The starting design was a 70-residue minibinder that laid two helices against a largely helical surface of its target, a phasin protein.

Target sequence: MALDLTHTASIFKTDILSAVKNVTSKDLPAAAGFAQSQLQSLAQQSALVAGMIEANAFTPAEQIFYLDGLEQMAKGFAQTVIQVIEIEIEKLINAVVSAIYDAINSVAGVALVAPRVTA

Starting sequence: MSKKDKEKKELKKKFLKELLDDAQYLLQDALIQLIKELKSGDDEYVEIVKQIISQLIKIMKPLEKELEKV

The predicted pose of the binder on its target:
């Protein structure tokens, strides 16, 4: 694995925050402590999954399992953000998931297709 | 087992350990948040935090099993 986990996680965190800003026109407040914890965890988990995909270390079933996990955590993050920044949840979920997949694709050199959520 | 297979096994073991550690940290924060929101009476936020706790437990159980295999 050639990826620096700390640097890769910072890329995911930046990209997720940009997705939130693009959809909401707002920054995530620092005082939203649990949402910030979710963001940090989502970024780290995304970086870990991306590193394994880059190394071709997953079976297809494992890749599906861990990508589904990222999607569920992204949905949870979006739900928490709604409590802080009143917005449409479907738009936010899709933006966060798309940002994660785009960053995975870039970091791991693959072309995974992000799922689209309809609420 | 080839050198590549050993490297992939060690990568998977490191991945599972780091993911489990991260999930445990977030679970602690989620439990703290649950207590806070129960006191405030924000029923909608309580349900959101419960869903996150449930998802974390679902992630952690298979991760623990996979670590035992590796």
């Amino acid at each position: 694995m050639a990826l620096d986990l700390t640097h890769t996680a910072s890329i995911f965190k930046t990209d997720i925050l940009s997705a939130v800003k693009n959809v909401t026109s707002k920054d995530l407040p620092a005082a939203a402590g649990f949402a910030q914890s979710q963001l940090q965890s989502l970024a780290q988990q995304s970086a870990l999954v991306a590193g394994m995909i880059e190394a071709n270390a997953f079976t297809p079933a494992e890749q599906i399992f861990y990508l589904d996990g990222l999607e569920q955590m992204a949905k949870g993050f979006a739900q928490t953000v709604i409590q802080v920044i009143e917005i449409e949840i479907e738009k936010l979920i899709n933006a966060v998931v798309s940002a994660i997949y785009d960053a995975i694709n870039s970091v791991a050199g693959v072309a995974l297709v992000a799922p689209r959520v309809t609420a | 087992m080839s050198k590549k297979d050993k490297e992939k096994k060690e990568l998977k073991k490191k991945f599972l350990k780091e993911l489990l550690d991260d999930a445990q940290y977030l679970l602690q924060d989620a439990l703290i948040q649950l207590i806070k929101e129960l006191k405030s009476g924000d029923d909608e936020y309580v349900e959101i935090v419960k869903q996150i706790i449930s998802q974390l437990i679902k992630i952690m159980k298979p991760l623990e099993k996979e670590l035992e295999k590796v």

Binder helix 1 ran from the target's N56 to its F34. It set L11, F15 and L19 against a mostly hydrophobic patch that included target L48, M52 and Y66, while binder K12 formed a salt bridge with target E62. Helix 2 lay alongside, reaching from target Q83 back to F65 and Y66. All structures and binding outcomes described here were computational predictions, and none was measured.

## Variant 1: L11Y

L11Y gave a poorer predicted binder than the start. The leucine in helix 1 had touched target M1 and M52. Tyrosine left M1, kept M52, reached A55 and A57, and hydrogen-bonded to the backbone of G51. These broader contacts did not explain the decline, and the starting sequence remained the working design.

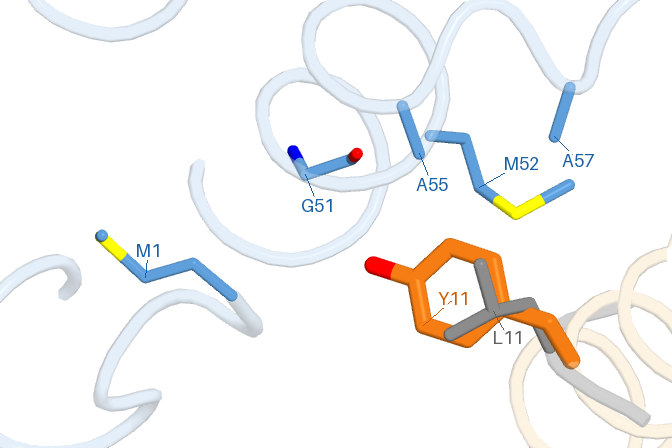
L11Y is shown near target G51, M52, A55 and A57, with the old side chain gray, the new one orange and target residues blue. Dashes in these pictures mark polar contacts in a single prediction; a bond that most other predictions lack is treated as absent in the text.

## Variant 2: D22V

With D22V, the design became a better predicted binder. Midway along helix 1, aspartate had hydrogen-bonded to target S41 and Q45, whereas valine simply rested against S41 and Q44. Burying a carboxylate means stripping away its water, a cost those bonds may not have repaid. The mutation entered the working design.

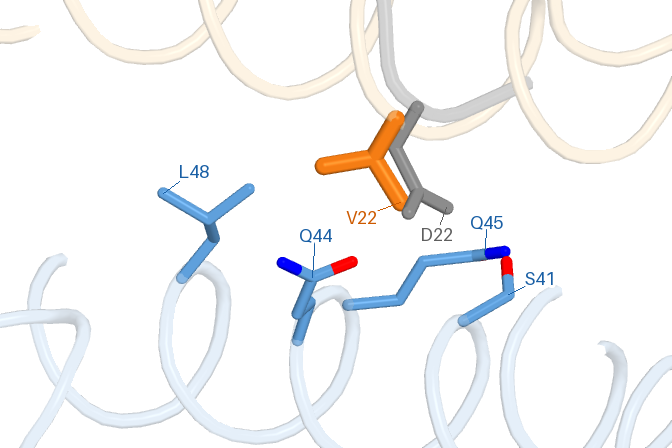
D22V is shown with target S41, Q44, Q45 and L48.

## Variant 3: I59Y

I59Y produced a far better predicted binder. Isoleucine in helix 2 had met target M73, while tyrosine lay against F65 and G69, and binder L63 also gained contact with F65. Glycine leaves a hollow on a helix surface, which the flat ring plausibly filled. Y59 was carried forward.

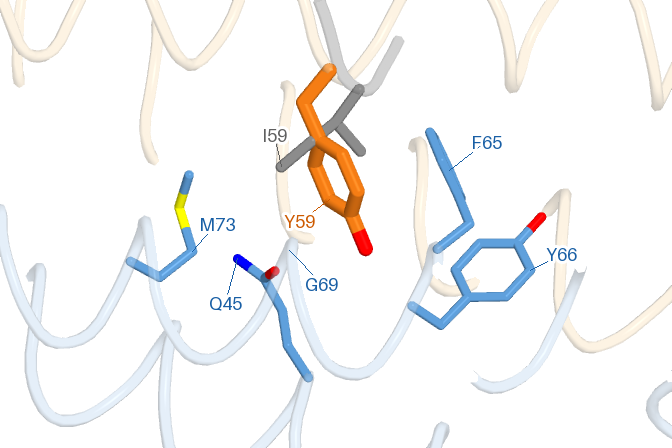
I59Y is shown among target Q45, F65, Y66, G69 and M73.

## Variant 4: E66H

E66H was about as good a predicted binder as the working design. The glutamate, late in helix 2, had sat close to the like charge of target E62. Histidine removed that pairing and hydrogen-bonded to target Y66, but neither change seemed to matter much at this edge of the interface. Glutamate stayed.

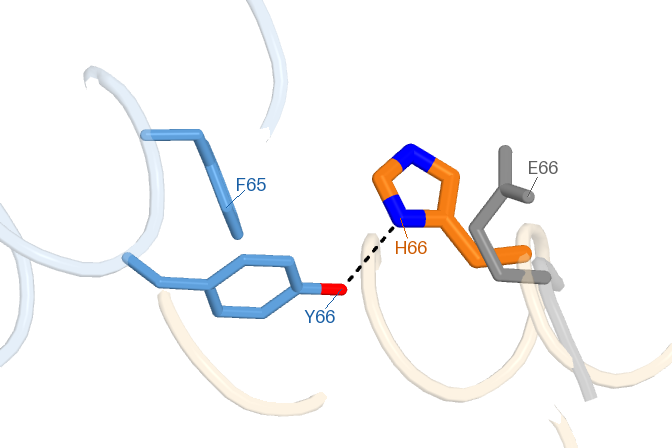
E66H is shown beside target F65 and Y66.

## Variant 5: E18F, Y45V, L56S and Y59Q

Together, E18F, Y45V, L56S and Y59Q made a far poorer predicted binder and were discarded. Beforehand, binder E18 had touched target L48, Y45 had met T80 and Q83, L56 had met M73, and Y59 had covered F65 and G69. The variant could not be placed reliably, so its new contacts were unknown. Loss of bulky side chains along helix 2 was a plausible cause, although no single mutation could be blamed.

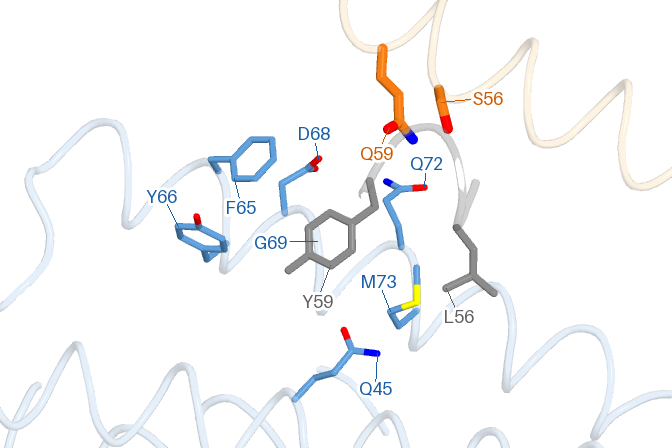
Y59Q and L56S are overlaid on the earlier design's pose, near target F65, G69, Q72 and M73.

## Variant 6: L63T

L63T yielded a far poorer predicted binder. The leucine in helix 2 had leaned on the rings of target F65 and Y66, and no trustworthy arrangement of the complex emerged with threonine. Being shorter, more polar and less suited to helices, threonine may have given too little support in this background. Leucine was retained.

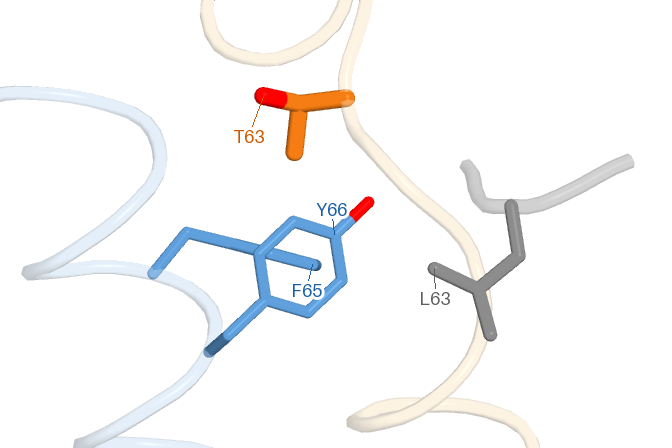
L63T is overlaid on the earlier design's pose, beside target F65 and Y66.

## Variant 7: L26F

A poorer predicted binder resulted from L26F, which was set aside. In helix 1, both side chains touched target F34, S37, Q38 and S41. On helix 2, however, binder L56 lost target M73 and binder L63 lost F65, suggesting that the ring had shifted how this design sat.

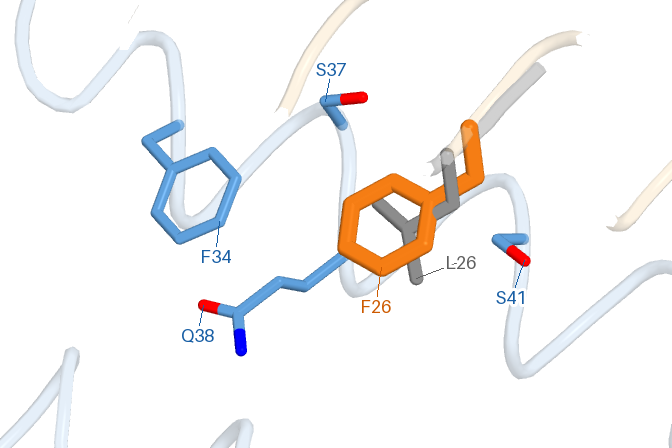
L26F is shown with target F34, S37, Q38 and S41.

## Variant 8: L16F

The L16F variant was a poorer predicted binder and was not kept. Leucine and phenylalanine alike only grazed target Y66 from helix 1. Distant contacts were reshuffled: binder I52 gained target Q38, for example, while V22 lost Q45 and L26 lost F34. The added bulk may have disturbed the fit without gaining anything locally.

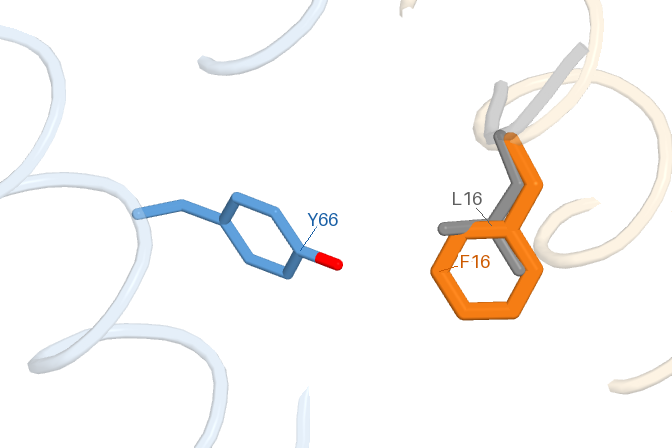
L16F is shown beside target Y66.

## Variant 9: L11Y, Y45I, I48M and Q55H

Combining L11Y, Y45I, I48M and Q55H gave a poorer predicted binder. Tyrosine 11 added target A55 and A57 to the leucine's contact with M52. In helix 2, isoleucine 45 kept target Q83 but lost T80, which methionine 48 picked up, and histidine 55 reached Q72 where glutamine had made no lasting contact. L11Y had been unfavorable alone, but its share here could not be separated. None was adopted.

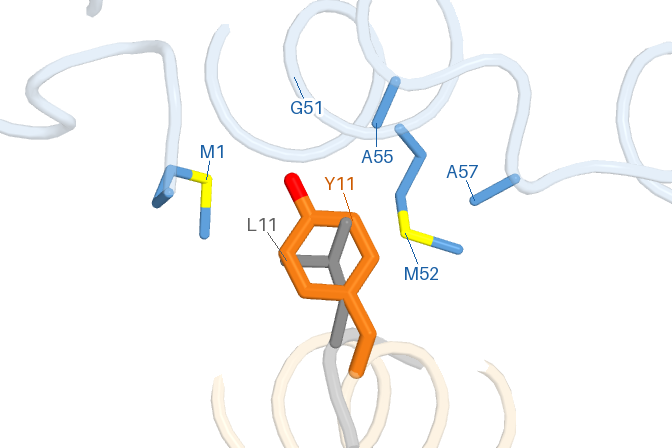
L11Y is shown with target M1, G51, M52, A55 and A57.

## Variant 10: L19M, Q33E, P62I and L63T

L19M, Q33E, P62I and L63T together made a better predicted binder, and all four joined the working design. Like leucine, methionine 19 touched target L48 and Y66, but it also reached V49, and its contact with Q45 became a backbone hydrogen bond. Binder positions 33 and 62 kept their respective partners, F34 and F65. Threonine 63 gave up F65 and hydrogen-bonded to Y66. Meanwhile, binder F15 moved off target V49, F58 and Y66 toward L5 and G51.

Since L63T alone had been very damaging, its effect evidently depended on its companions. Replacing the adjacent proline may have steadied helix 2, or flexible methionine may have improved the fit around target Y66, but neither was tested separately.

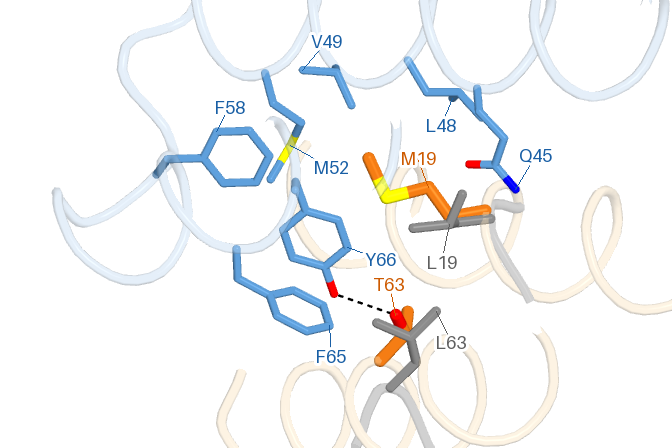
L19M and L63T are shown with target Q45, L48, V49, F65 and Y66.

## Variant 11: V49K

V49K left the design a poorer predicted binder and was dropped. This helix 2 valine had no persistent target partner, whereas lysine reached F34. At the far end, binder K12 lost its hydrogen bond to the backbone of target A57, and binder F15 traded target L5 for V49 and F58. A charge beside a hydrophobic ring may have unsettled the pose.

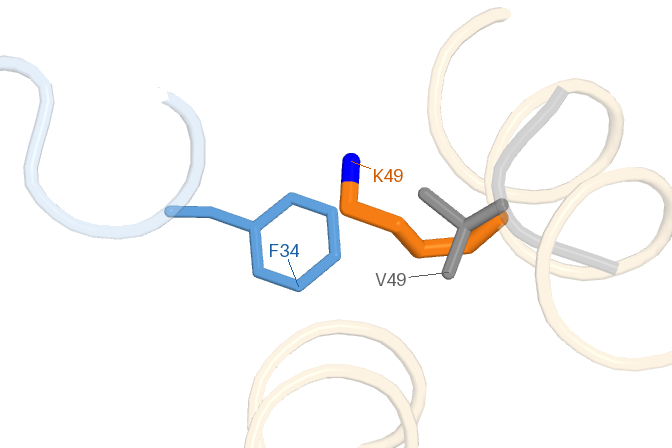
V49K is shown beside target F34.

## Variant 12: F15Y

F15Y was neither a better nor a poorer predicted binder to any clear degree. Both rings extended from helix 1 to target L5, L48, G51 and M52. The hydroxyl apparently found room but no bonding partner, and phenylalanine was kept.

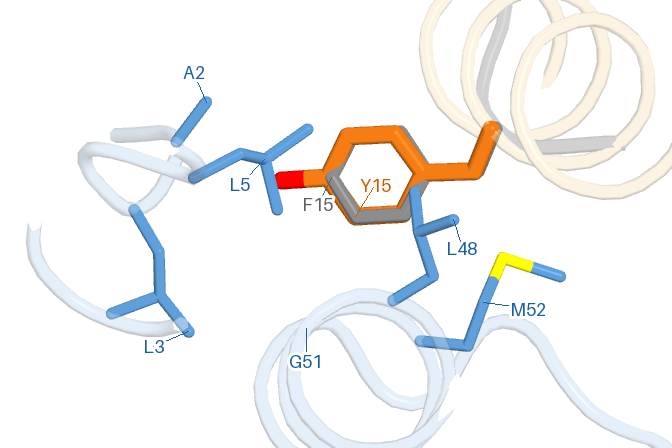
F15Y is shown among target L5, L48, G51 and M52.

## Variant 13: Q55G

Predicted binding was essentially unchanged by Q55G. The helix 2 glutamine by now touched target Q72. Glycine gave up that contact, and binder K8 no longer nestled against target N56. The glutamine therefore seemed to contribute little, though it remained in the working design.

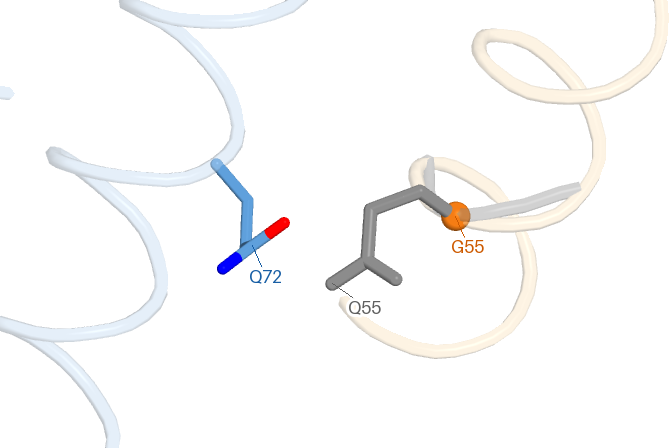
Q55G is shown beside target Q72.

## Variant 14: L26F

In the updated background, L26F gave a comparable predicted binder and was not adopted. The ring again matched leucine's contacts with target F34, S37, Q38 and S41, while binder D29 lost F34. The earlier penalty thus appeared to depend on the surrounding sequence, but extra size had helped in neither setting.

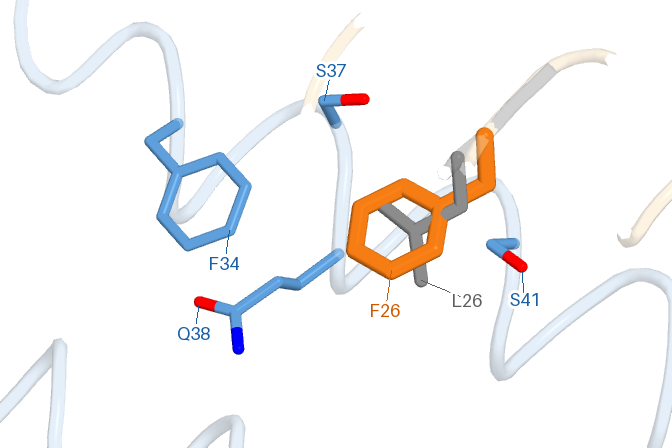
L26F is shown against target F34, S37, Q38 and S41.

## Variant 15: Q55Y

Q55Y made no appreciable difference to predicted binding. Tyrosine kept the glutamine's contact with target Q72 and added G69 and M73. As glycine had fared similarly, binder position 55 appeared tolerant of both small and large residues. The working design stood.

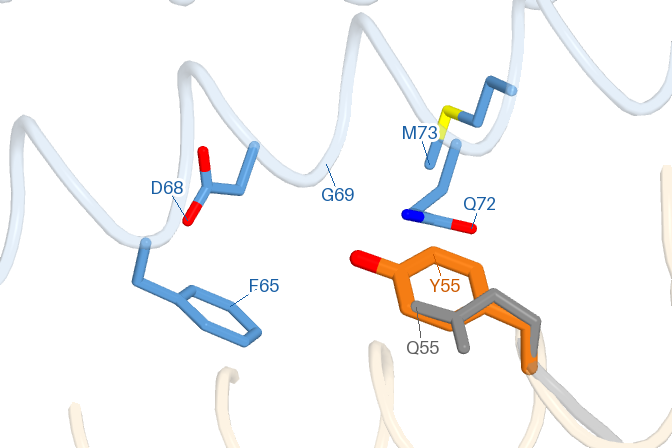
Q55Y is shown near target G69, Q72 and M73.

## Variant 16: L11F

With L11F, the variant was roughly as good a predicted binder as before. Leucine now touched only target A55, and phenylalanine added G51, M52 and A57. Losses elsewhere, between binder K8 and target N56 and between binder L26 and target F34, may have offset this. Leucine stayed.

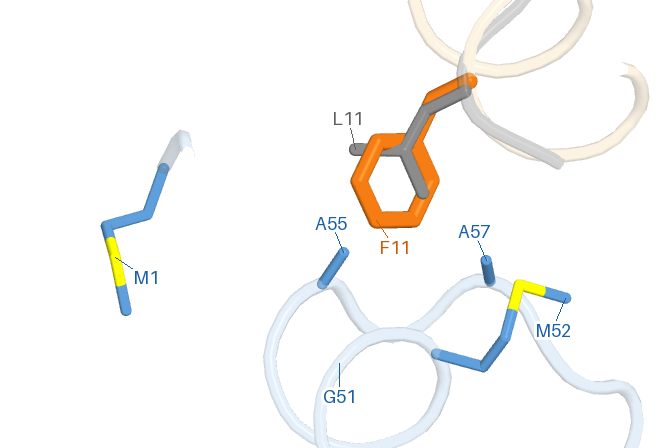
L11F is shown with target G51, M52, A55 and A57.

## Variant 17: M19H, V22S, D29T and Y59F

The set M19H, V22S, D29T and Y59F produced a poorer predicted binder and was not retained. Histidine 19 hydrogen-bonded to target Q45 but lost methionine's contacts with L48 and V49. Serine 22 hydrogen-bonded to S41 and Q44 where valine had offered a nonpolar surface. Threonine 29 lost the aspartate's bond to S37 and its contact with F34.

In the working design, binder Y59 had come to hydrogen-bond to target Q45 and touch F65, Y66 and M73. Phenylalanine, lacking the hydroxyl, met F65 and G69. The polar replacements at 19 and 22 may have been costly, but the four effects could not be disentangled.

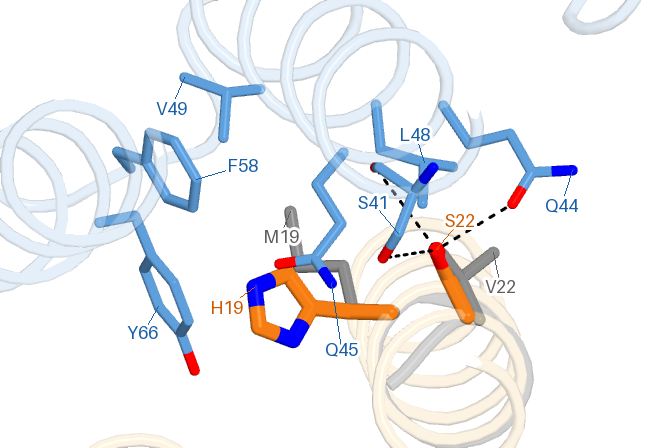
M19H and V22S are shown with target S41, Q44, Q45, L48, V49 and Y66.

## The resulting design

Variant 10 was the best overall, carrying L19M, D22V, Q33E, I59Y, P62I and L63T. It was a far better predicted binder than the start, with a confidently modelled interface.

Final sequence: MSKKDKEKKELKKKFLKEMLDVAQYLLQDALIELIKELKSGDDEYVEIVKQIISQLIKYMKITEKELEKV

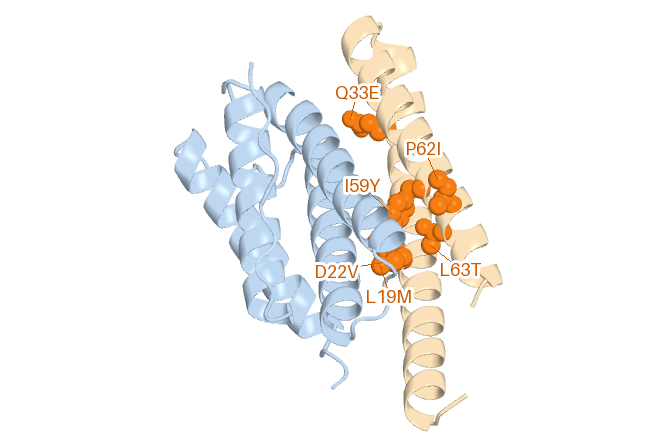
The whole final complex is shown with the target pale blue, the binder pale orange and side chains that differ from the start as orange spheres.

For this target, the predictions favored a largely nonpolar face on binder helix 1: an aromatic ring at 15 and methionine at 19 around target L48, valine rather than aspartate at 22 against S41 and Q44, and leucine at 26 beside F34. Polar contacts flanked this face, from binder K8 and K12 to target N56, A57 and E62, and from binder D29 to S37, although their individual value was untested. On helix 2, tyrosine at 59, beside target F65, gave the largest single-mutation gain. Position 63, next to target Y66, favored leucine unless threonine came with its companion mutations.

The predictions argued against tyrosine at binder position 11, phenylalanine at 16, lysine at 49, and stripping several bulky side chains from helix 2 at once. Rings at 26 and 55 and histidine at 66 brought no benefit. Well-placed hydrophobic and aromatic side chains were favored over simply adding bulk or hydrogen bonds.